# Side-chain replacements in a nanobody modelled against a RelE/ParE family toxin

Target, a type II toxin-antitoxin system RelE/ParE family toxin: MAKITIKPQALSQFDEIVKSVIEFTGFETSGIRLQSDIFDKIEQIAFMPLSGRAREDGTRETFVRRYRIVYDYDRQADEVIILAIIHSSRLYPRL

Starting nanobody: QVQLVESGGGVVQPGRSLRLSCAASGSTYPYSITGWYRQAPGKQRELVASIDIVRGTINYADSVKGRFTISRDNSKNTMYLQMNSLKPEDTAVYYCYAAPPSSRYIVEGEENEYWGQGTQVTVSS

A model of the two together, with the target as the first chain:
């Protein structure tokens, strides 16, 4: 399985998504379930780095729930680089 | 960044109990593995107990099974170690820690693991 590098922007976005879900639902367990689903998707990416949809800028994307994970894959290092975790309706990079 | 603050250490007699606390703050994703290590003088730091806060998996060192219990208050982002039936060999500095689910995870600009400053537990006969 590939190594997983998480960029600071993606970390911040994920933290804000989890906080928003907890605030919206009123339940910590909703945040924990979301974290679990996102971890599972990232592990799937690490197992099959080319499984995500190729984008024109050379990055890849895949989806978990209503969220898009944008990533890059460095074949020489066998490394998945998580660039963004954003709502699926948002563009990457933001316009 | 994750900040970890331990409390609850002290000096107790054998057979008594202590409860350690670890309050976490800051950005905690992907640091879903949390728990306690201890280090006795002249020894290497060893795992005592861990919990995966996302999957709920709990692990204990064999030397503490049945005596120590790890738990977490999700609403306070605080982890506890209940230490019962304390023995002199439990004397150590206890550190709480937070880590990613595996060594495959690298958080750019962050530490691979975060540690508290430690709290002394002394079990004197």
């Amino acid at each position: 399985m590939a190594k997983i590098t998480i960029k600071p922007q993606a970390l911040s976005q994920f933290d804000e998504i989890v906080k928003s879900v907890i605030e919206f639902t009123g339940f910590e367990t909703s945040g924990i379930r979301l974290q679990s689903d996102i971890f599972d998707k990232i592990e799937q990416i690490a197992f099959m780095p080319l499984s995500g949809r190729a984008r024109e800028d050379g990055t890849r994307e895949t989806f978990v729930r209503r969220y898009r994970i944008v990533y890059d894959y460095d074949r020489q290092a066998d490394e998945v680089i998580i660039l963004a975790i954003i709502h699926s309706s948002r563009l990457y990079p933001r316009l | 960044q994750v900040q970890l603050v331990e409390s609850g250490g002290g000096v107790v007699q054998p057979g008594r109990s202590l409860r350690l606390s670890c309050a976490a703050s800051g950005s905690t994703y992907p640091y879903s593995i949390t728990g306690w290590y201890r280090q006795a003088p002249g020894k290497q730091r060893e795992l005592v107990a861990s919990i995966d806060i996302v999957r709920g998996t709990i692990n204990y060192a064999d030397s503490v099974k049945g005596r120590f219990t790890i738990s977490r208050d999700n609403s306070k982002n605080t982890m506890y170690l209940q230490m019962n039936s304390l023995k002199p060999e439990d004397t150590a500095v206890y550190y709480c820690y937070a880590a990613p689910p595996s060594s495959r995870y690298i958080v750019e600009g962050e530490e691979n693991e975060y540690w508290g400053q430690g709290t002394q537990v002394t079990v004197s006969s």

In the starting model, the nanobody's CDR1 covered a hydrophobic patch formed by target Ile6, Leu11, Phe14 and Phe39. CDR2 met the target helix bearing Gln35, Ser36 and Asp40, while CDR3 paired with the target's N-terminal strand through backbone hydrogen bonds. Residues are numbered sequentially along each chain, not by an antibody scheme.

All structures and binding changes were computed, not measured. Each step altered the working design, the best nanobody up to that point, and was compared with it.

## 1. Tyr29Phe + Pro30Arg

In CDR1, Tyr29 lay against target Ile6, Leu11, Phe14 and Phe39, and Pro30 against Ile6 and Phe39. Modelled in complex with the target, the variant was seemingly a weaker binder and was dropped. No reliable pose emerged, but a charged arginine would plausibly suit this hydrophobic patch poorly.

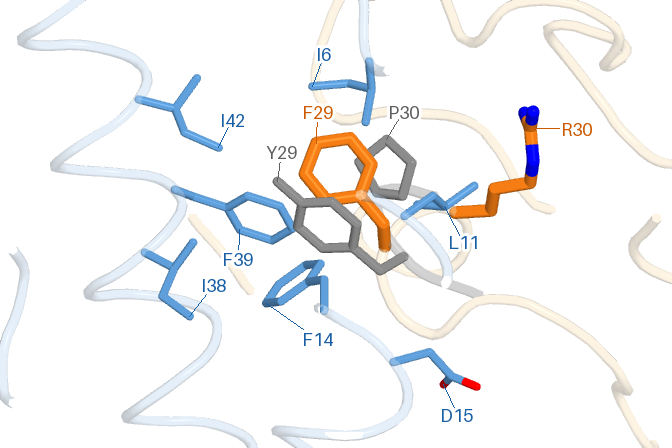
Tyr29Phe + Pro30Arg near target Ile6, Leu11, Phe14 and Phe39, with old side chains gray, new ones orange and target residues blue. Dashes in these pictures mark polar contacts in a single prediction; the text goes by what most predictions agree on, which may be fewer bonds.

## 2. Tyr29Phe

This replacement alone removed the hydroxyl from the ring resting on the target's hydrophobic patch. Predicted engagement intensified, and the variant became the working design. Phe29 kept tyrosine's contacts and added target Ile42, probably because a wholly nonpolar ring settled in more easily. This implicated Arg30 in the preceding loss.

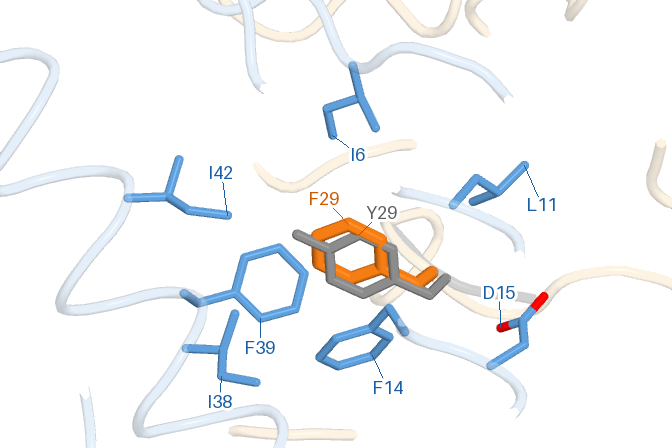
Tyr29Phe beside target Leu11, Phe14, Phe39 and Ile42.

## 3. Phe29Leu + Tyr105Arg

Phe29 occupied the patch, while Tyr105 in CDR3 touched target Ile4, Ile6 and Phe39 and hydrogen-bonded to Glu43. The computed consequence for complex formation was a large loss, and neither replacement was kept. The variant could not be placed with confidence. Arginine might pair with a glutamate, but it probably substituted poorly for a ring among nonpolar neighbours.

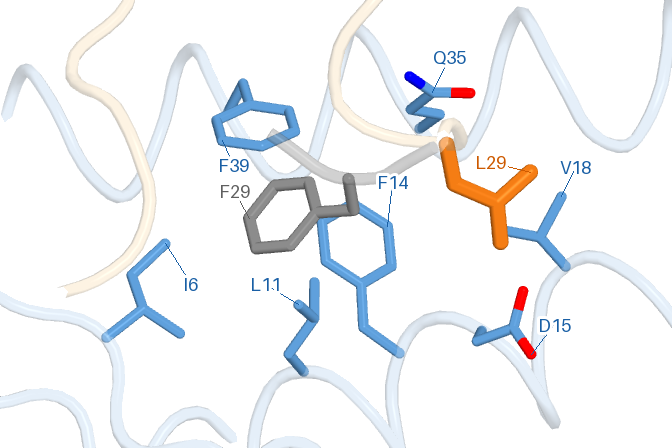
Phe29Leu near target Leu11, Phe14 and Phe39.

## 4. Phe29Leu + Tyr105Trp

The same two rings, both contacting target Ile6 and Phe39, were exchanged for leucine and tryptophan. The pair strengthened the predicted interaction and was carried forward.

Trp105 retained the hydrogen bond to target Glu43 and extended its packing to Ile42 and Glu43. Leu29 kept target Phe14 and Phe39 but traded Ile6, Leu11 and Ile42 for Asp15 and Gln35. Binder Ser27 lost its bond to target Asp15, and binder Arg55 gained a salt bridge to target Glu43. Neither replacement could be credited alone, although leucine's acceptability here pointed to Arg105 as the problem in step 3.

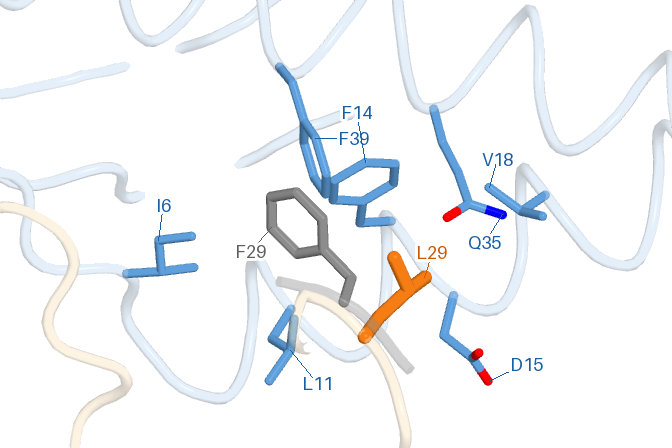
Phe29Leu beside target Phe14, Asp15, Gln35 and Phe39.

## 5. Leu29Val + Trp105Arg

Leu29 touched target Phe14, Asp15, Gln35 and Phe39, and Trp105 spanned the target's strand and helix from Ile4 to Glu43. The binder's modelled hold became far looser, so the working design stood. No dependable pose was obtained. Arg105 was again the likely cause, though the shorter valine may have contributed.

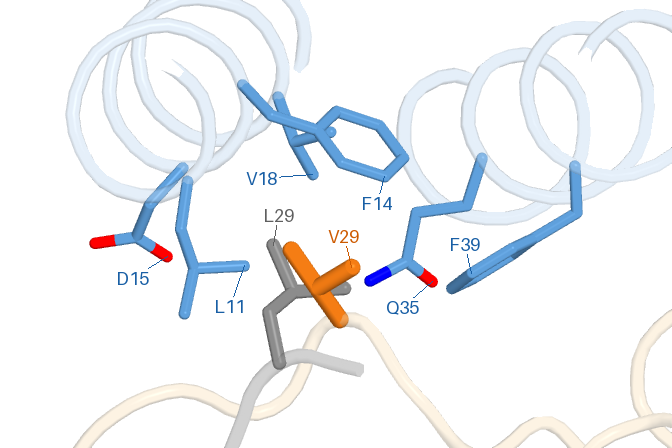
Leu29Val near target Phe14, Asp15, Gln35 and Phe39.

## 6. Pro30Leu

Pro30 by now rested on target Leu11 and Phe39. The leucine variant was seemingly a stronger binder in the model and became the working design. Leu30 added target Ile6 and Phe14, apparently filling space that residue 29 had vacated. Leu29 also reached target Val18 and formed a backbone hydrogen bond to Gln35, perhaps helped by the removal of proline's backbone constraint.

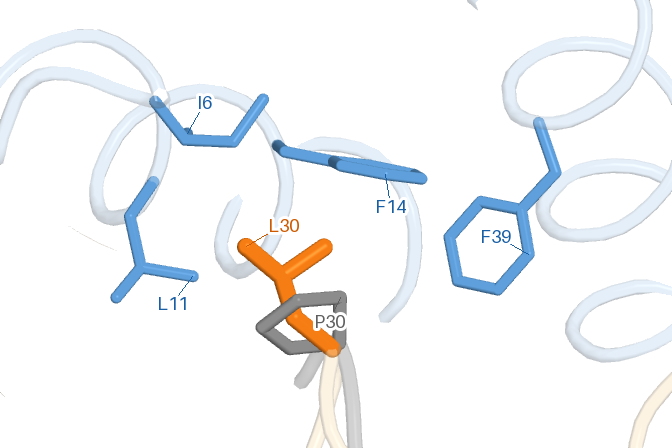
Pro30Leu among target Ile6, Leu11, Phe14 and Phe39.

## 7. Thr34Val

Thr34 in CDR1 had no lasting contact with the target. Predicted engagement persisted essentially unchanged, and the replacement was not kept. Val34, similar in shape, also stayed clear of the target. Elsewhere, binder Val107 and Glu110 picked up target Leu11, while Leu29 exchanged target Phe14 and Gln35 for Lys19, without net benefit.

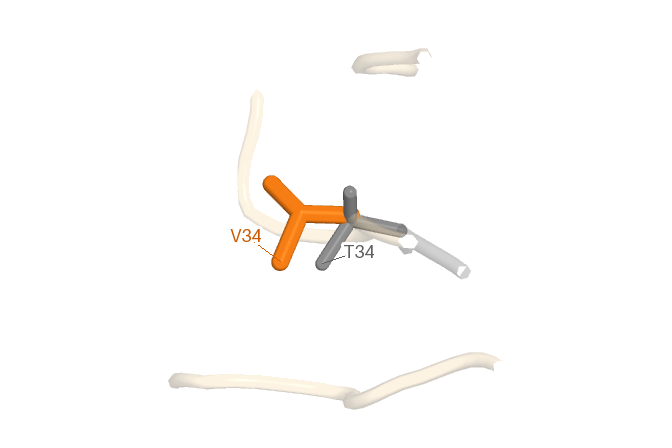
Thr34Val, with no target residue close enough to be drawn.

## 8. Ser32Leu + Arg104Trp

Ser32 in CDR1 touched target Phe39. Arg104 in CDR3 lay against target Met1, hydrogen-bonded to the backbone of Ala2 and Ile4, and formed a salt bridge with Glu43. The computed result was a large loss of binding, and the pair was discarded. With no trustworthy pose, crowding at position 32 could not be distinguished from a poor fit at 104.

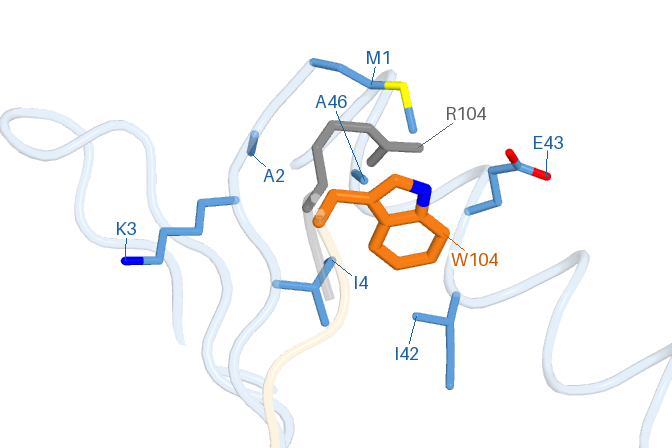
Arg104Trp near target Met1, Ala2, Ile4 and Glu43.

## 9. Ser32Ala + Arg104Tyr

Ser32, beside target Phe39, and Arg104, reaching target Met1 and Glu43, were next replaced with alanine and tyrosine. This greatly weakened the predicted interaction and was not adopted. Ala32 still touched target Phe39, whereas Tyr104 retained only the backbone bond to Ile4. An aromatic ring at 104 was therefore the likelier liability, although it was never tested alone.

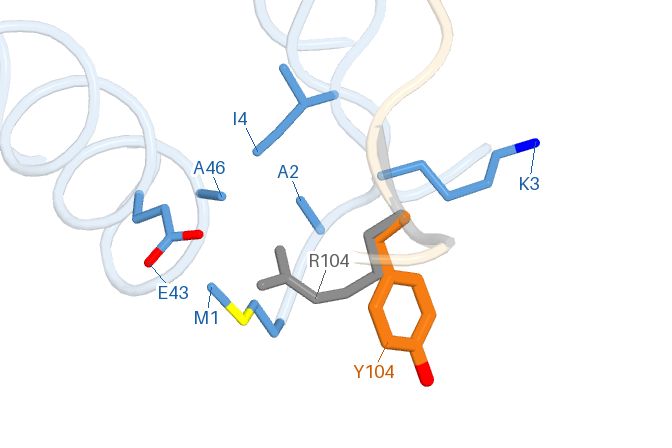
Arg104Tyr near target Met1, Ala2, Ile4 and Glu43.

## 10. Trp105Phe

Trp105 contacted target Ile4, Ile6, Phe39, Ile42 and Glu43, donating a hydrogen bond to the last. The modelled hold loosened, and tryptophan stayed. Phe105 kept the three isoleucines but lost Phe39 and Glu43. Its ring has no donor for the glutamate, which probably explained much of the decline.

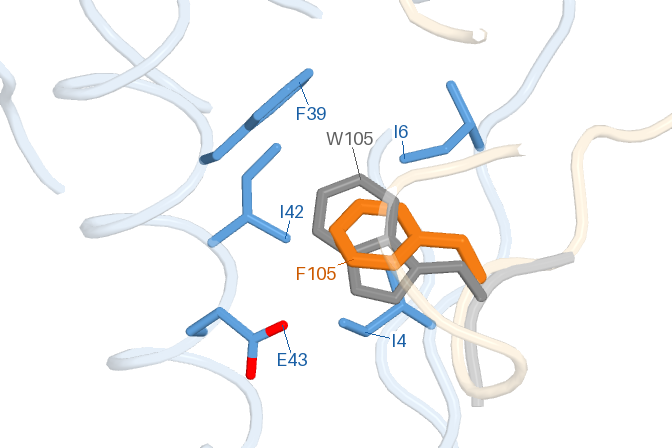
Trp105Phe among target Ile4, Ile6, Phe39, Ile42 and Glu43.

## 11. Leu29His + Thr34Val

Leu29 lay against target Phe14, Asp15, Val18 and Gln35, while Thr34 made no steady target contact. In the modelled complex the variant appeared to bind more strongly, and both replacements entered the working design.

His29 preserved leucine's contacts, added target Lys19, and hydrogen-bonded to Asp15 through both side chain and backbone. Binder Ile53 also gained target Ile32. Val34 remained out of contact and had been neutral alone, so histidine probably drove the gain. A ring able both to pack and to donate a hydrogen bond suited this partly polar rim of the patch.

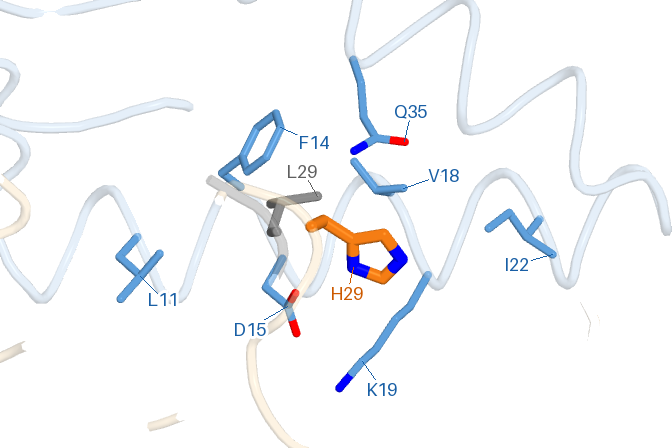
Leu29His beside target Phe14, Asp15, Val18, Lys19 and Gln35.

## 12. Arg104Lys

Arg104 still engaged target Met1, Ala2, Ile4 and Glu43. Computed engagement remained about level, and arginine was retained. Lys104 kept target Met1 and Ile4 and hydrogen-bonded to the Met1 backbone in place of Ala2, but lost the Glu43 salt bridge. A long, basic side chain reaching the target's N-terminus thus seemed more important than that particular ion pair.

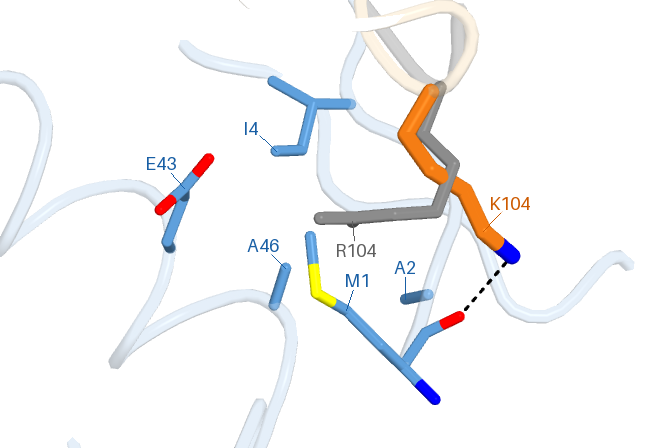
Arg104Lys near target Met1, Ala2, Ile4 and Glu43.

## 13. Asp52Asn + Trp105Tyr

Asp52 in CDR2 had no persistent target contact, while Trp105 joined the target's hydrophobic residues to Glu43. The pair made no clear difference to predicted complex formation and was set aside. Asn52 likewise made no contact, and binder Arg104 lost its salt bridge. Like phenylalanine, Tyr105 touched the three target isoleucines and missed Phe39, but it preserved the hydrogen bond to Glu43, supporting a role for that bond.

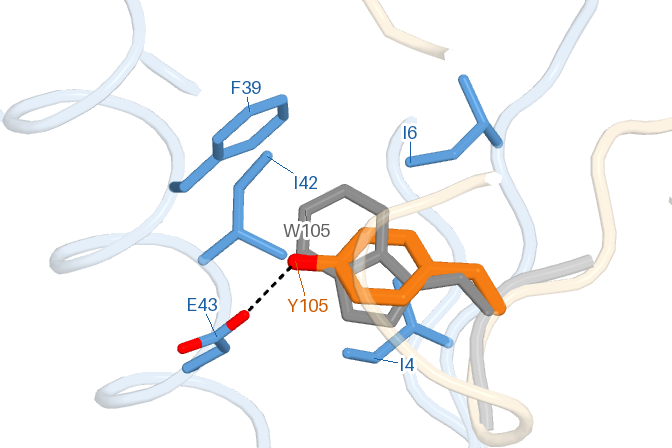
Trp105Tyr among target Ile4, Ile6, Ile42 and Glu43.

## 14. Ile106Thr

Ile106 in CDR3 formed backbone hydrogen bonds with target Ile4 and Ile6. The replacement left the predicted interaction much as it was and was not carried forward. Thr106 made the same bonds, probably because both residues are β-branched and suit a strand.

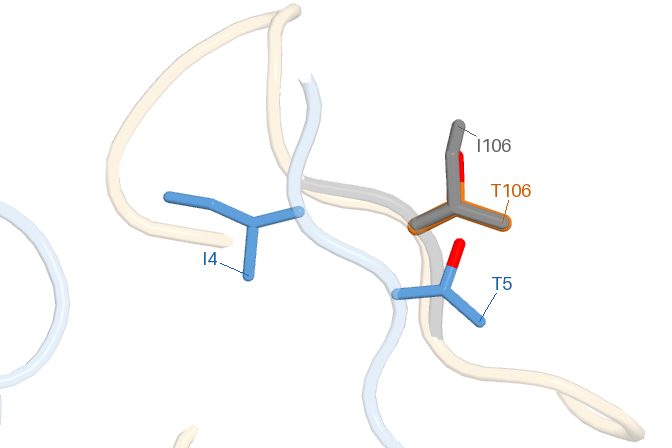
Ile106Thr alongside target Ile4 and Thr5.

## 15. Ser32Thr

Ser32 touched only target Phe39. The modelled hold was neither appreciably tighter nor looser, so serine remained. Thr32 kept that contact, while binder Val54 lost target Gln35. The extra methyl group appeared tolerable but found no new partner.

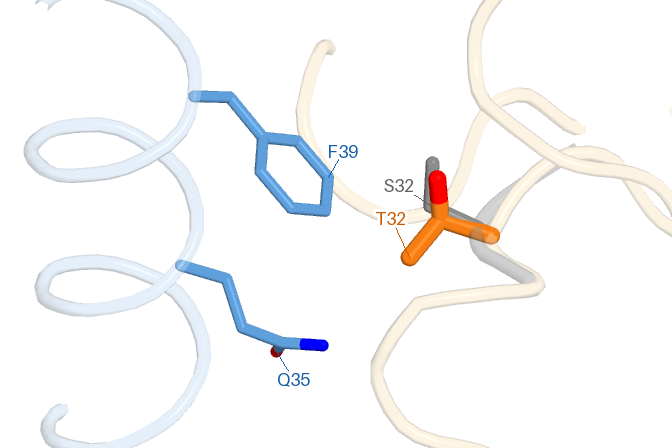
Ser32Thr near target Gln35 and Phe39.

## 16. Glu108Val

Glu108 in CDR3 paired with the backbone of target Ile6, rested on Lys7 and Pro8, and formed a salt bridge with Lys7. The modelled variant was seemingly no different as a binder and was not adopted. Val108 kept everything except the salt bridge, suggesting that this ion pair added little.

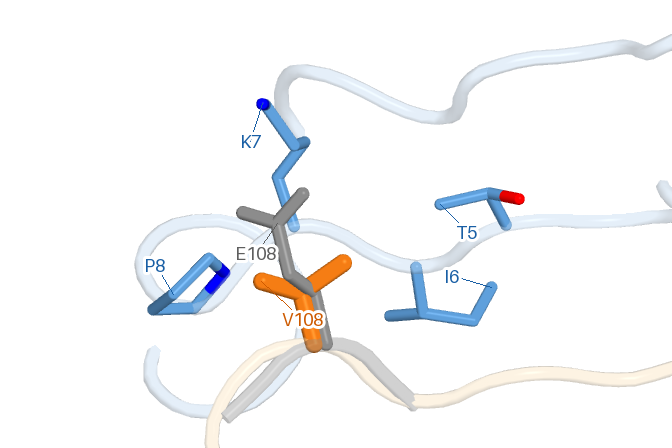
Glu108Val beside target Ile6, Lys7 and Pro8.

## The final design and the target's preferences

The best design overall came from step 11 and carried Tyr29His + Pro30Leu + Thr34Val + Tyr105Trp. It was predicted to bind far better than the starting nanobody, with a confidently modelled interface.

Final nanobody: QVQLVESGGGVVQPGRSLRLSCAASGSTHLYSIVGWYRQAPGKQRELVASIDIVRGTINYADSVKGRFTISRDNSKNTMYLQMNSLKPEDTAVYYCYAAPPSSRWIVEGEENEYWGQGTQVTVSS

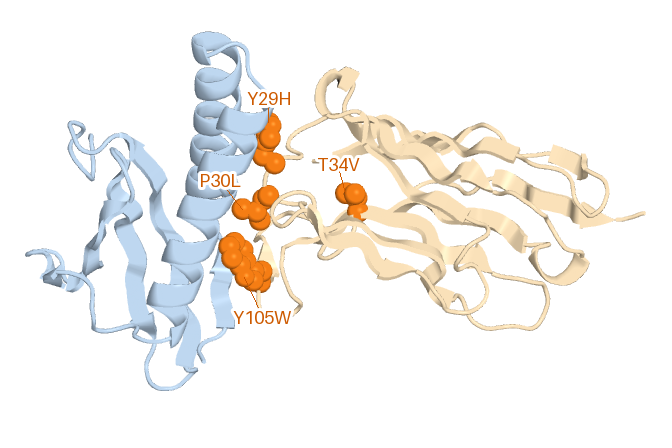
The whole final complex, with the target pale blue, the binder pale orange and side chains that differ from the start as orange spheres.

The predictions favored an interface built on binder positions 29, 30, 104 and 105. Position 30 did best with leucine covering target Ile6, Leu11, Phe14 and Phe39. With that patch filled, position 29 favored histidine, which packed at the rim and bonded to target Asp15. Position 105 favored an aromatic hydrogen-bond donor, tryptophan or tyrosine, between the target's isoleucines and Glu43. Position 104 accepted arginine or lysine near the target's N-terminus.

Binder positions 106 and 108 appeared to contribute mainly backbone pairing and tolerated new side chains, while position 32 accepted serine or threonine. The CDR2 contacts of Val54 and Arg55 with the target helix persisted, but neither residue was varied. The predictions argued against phenylalanine at 105 and, from paired replacements only, against arginine at 30 or 105 and aromatic residues at 104.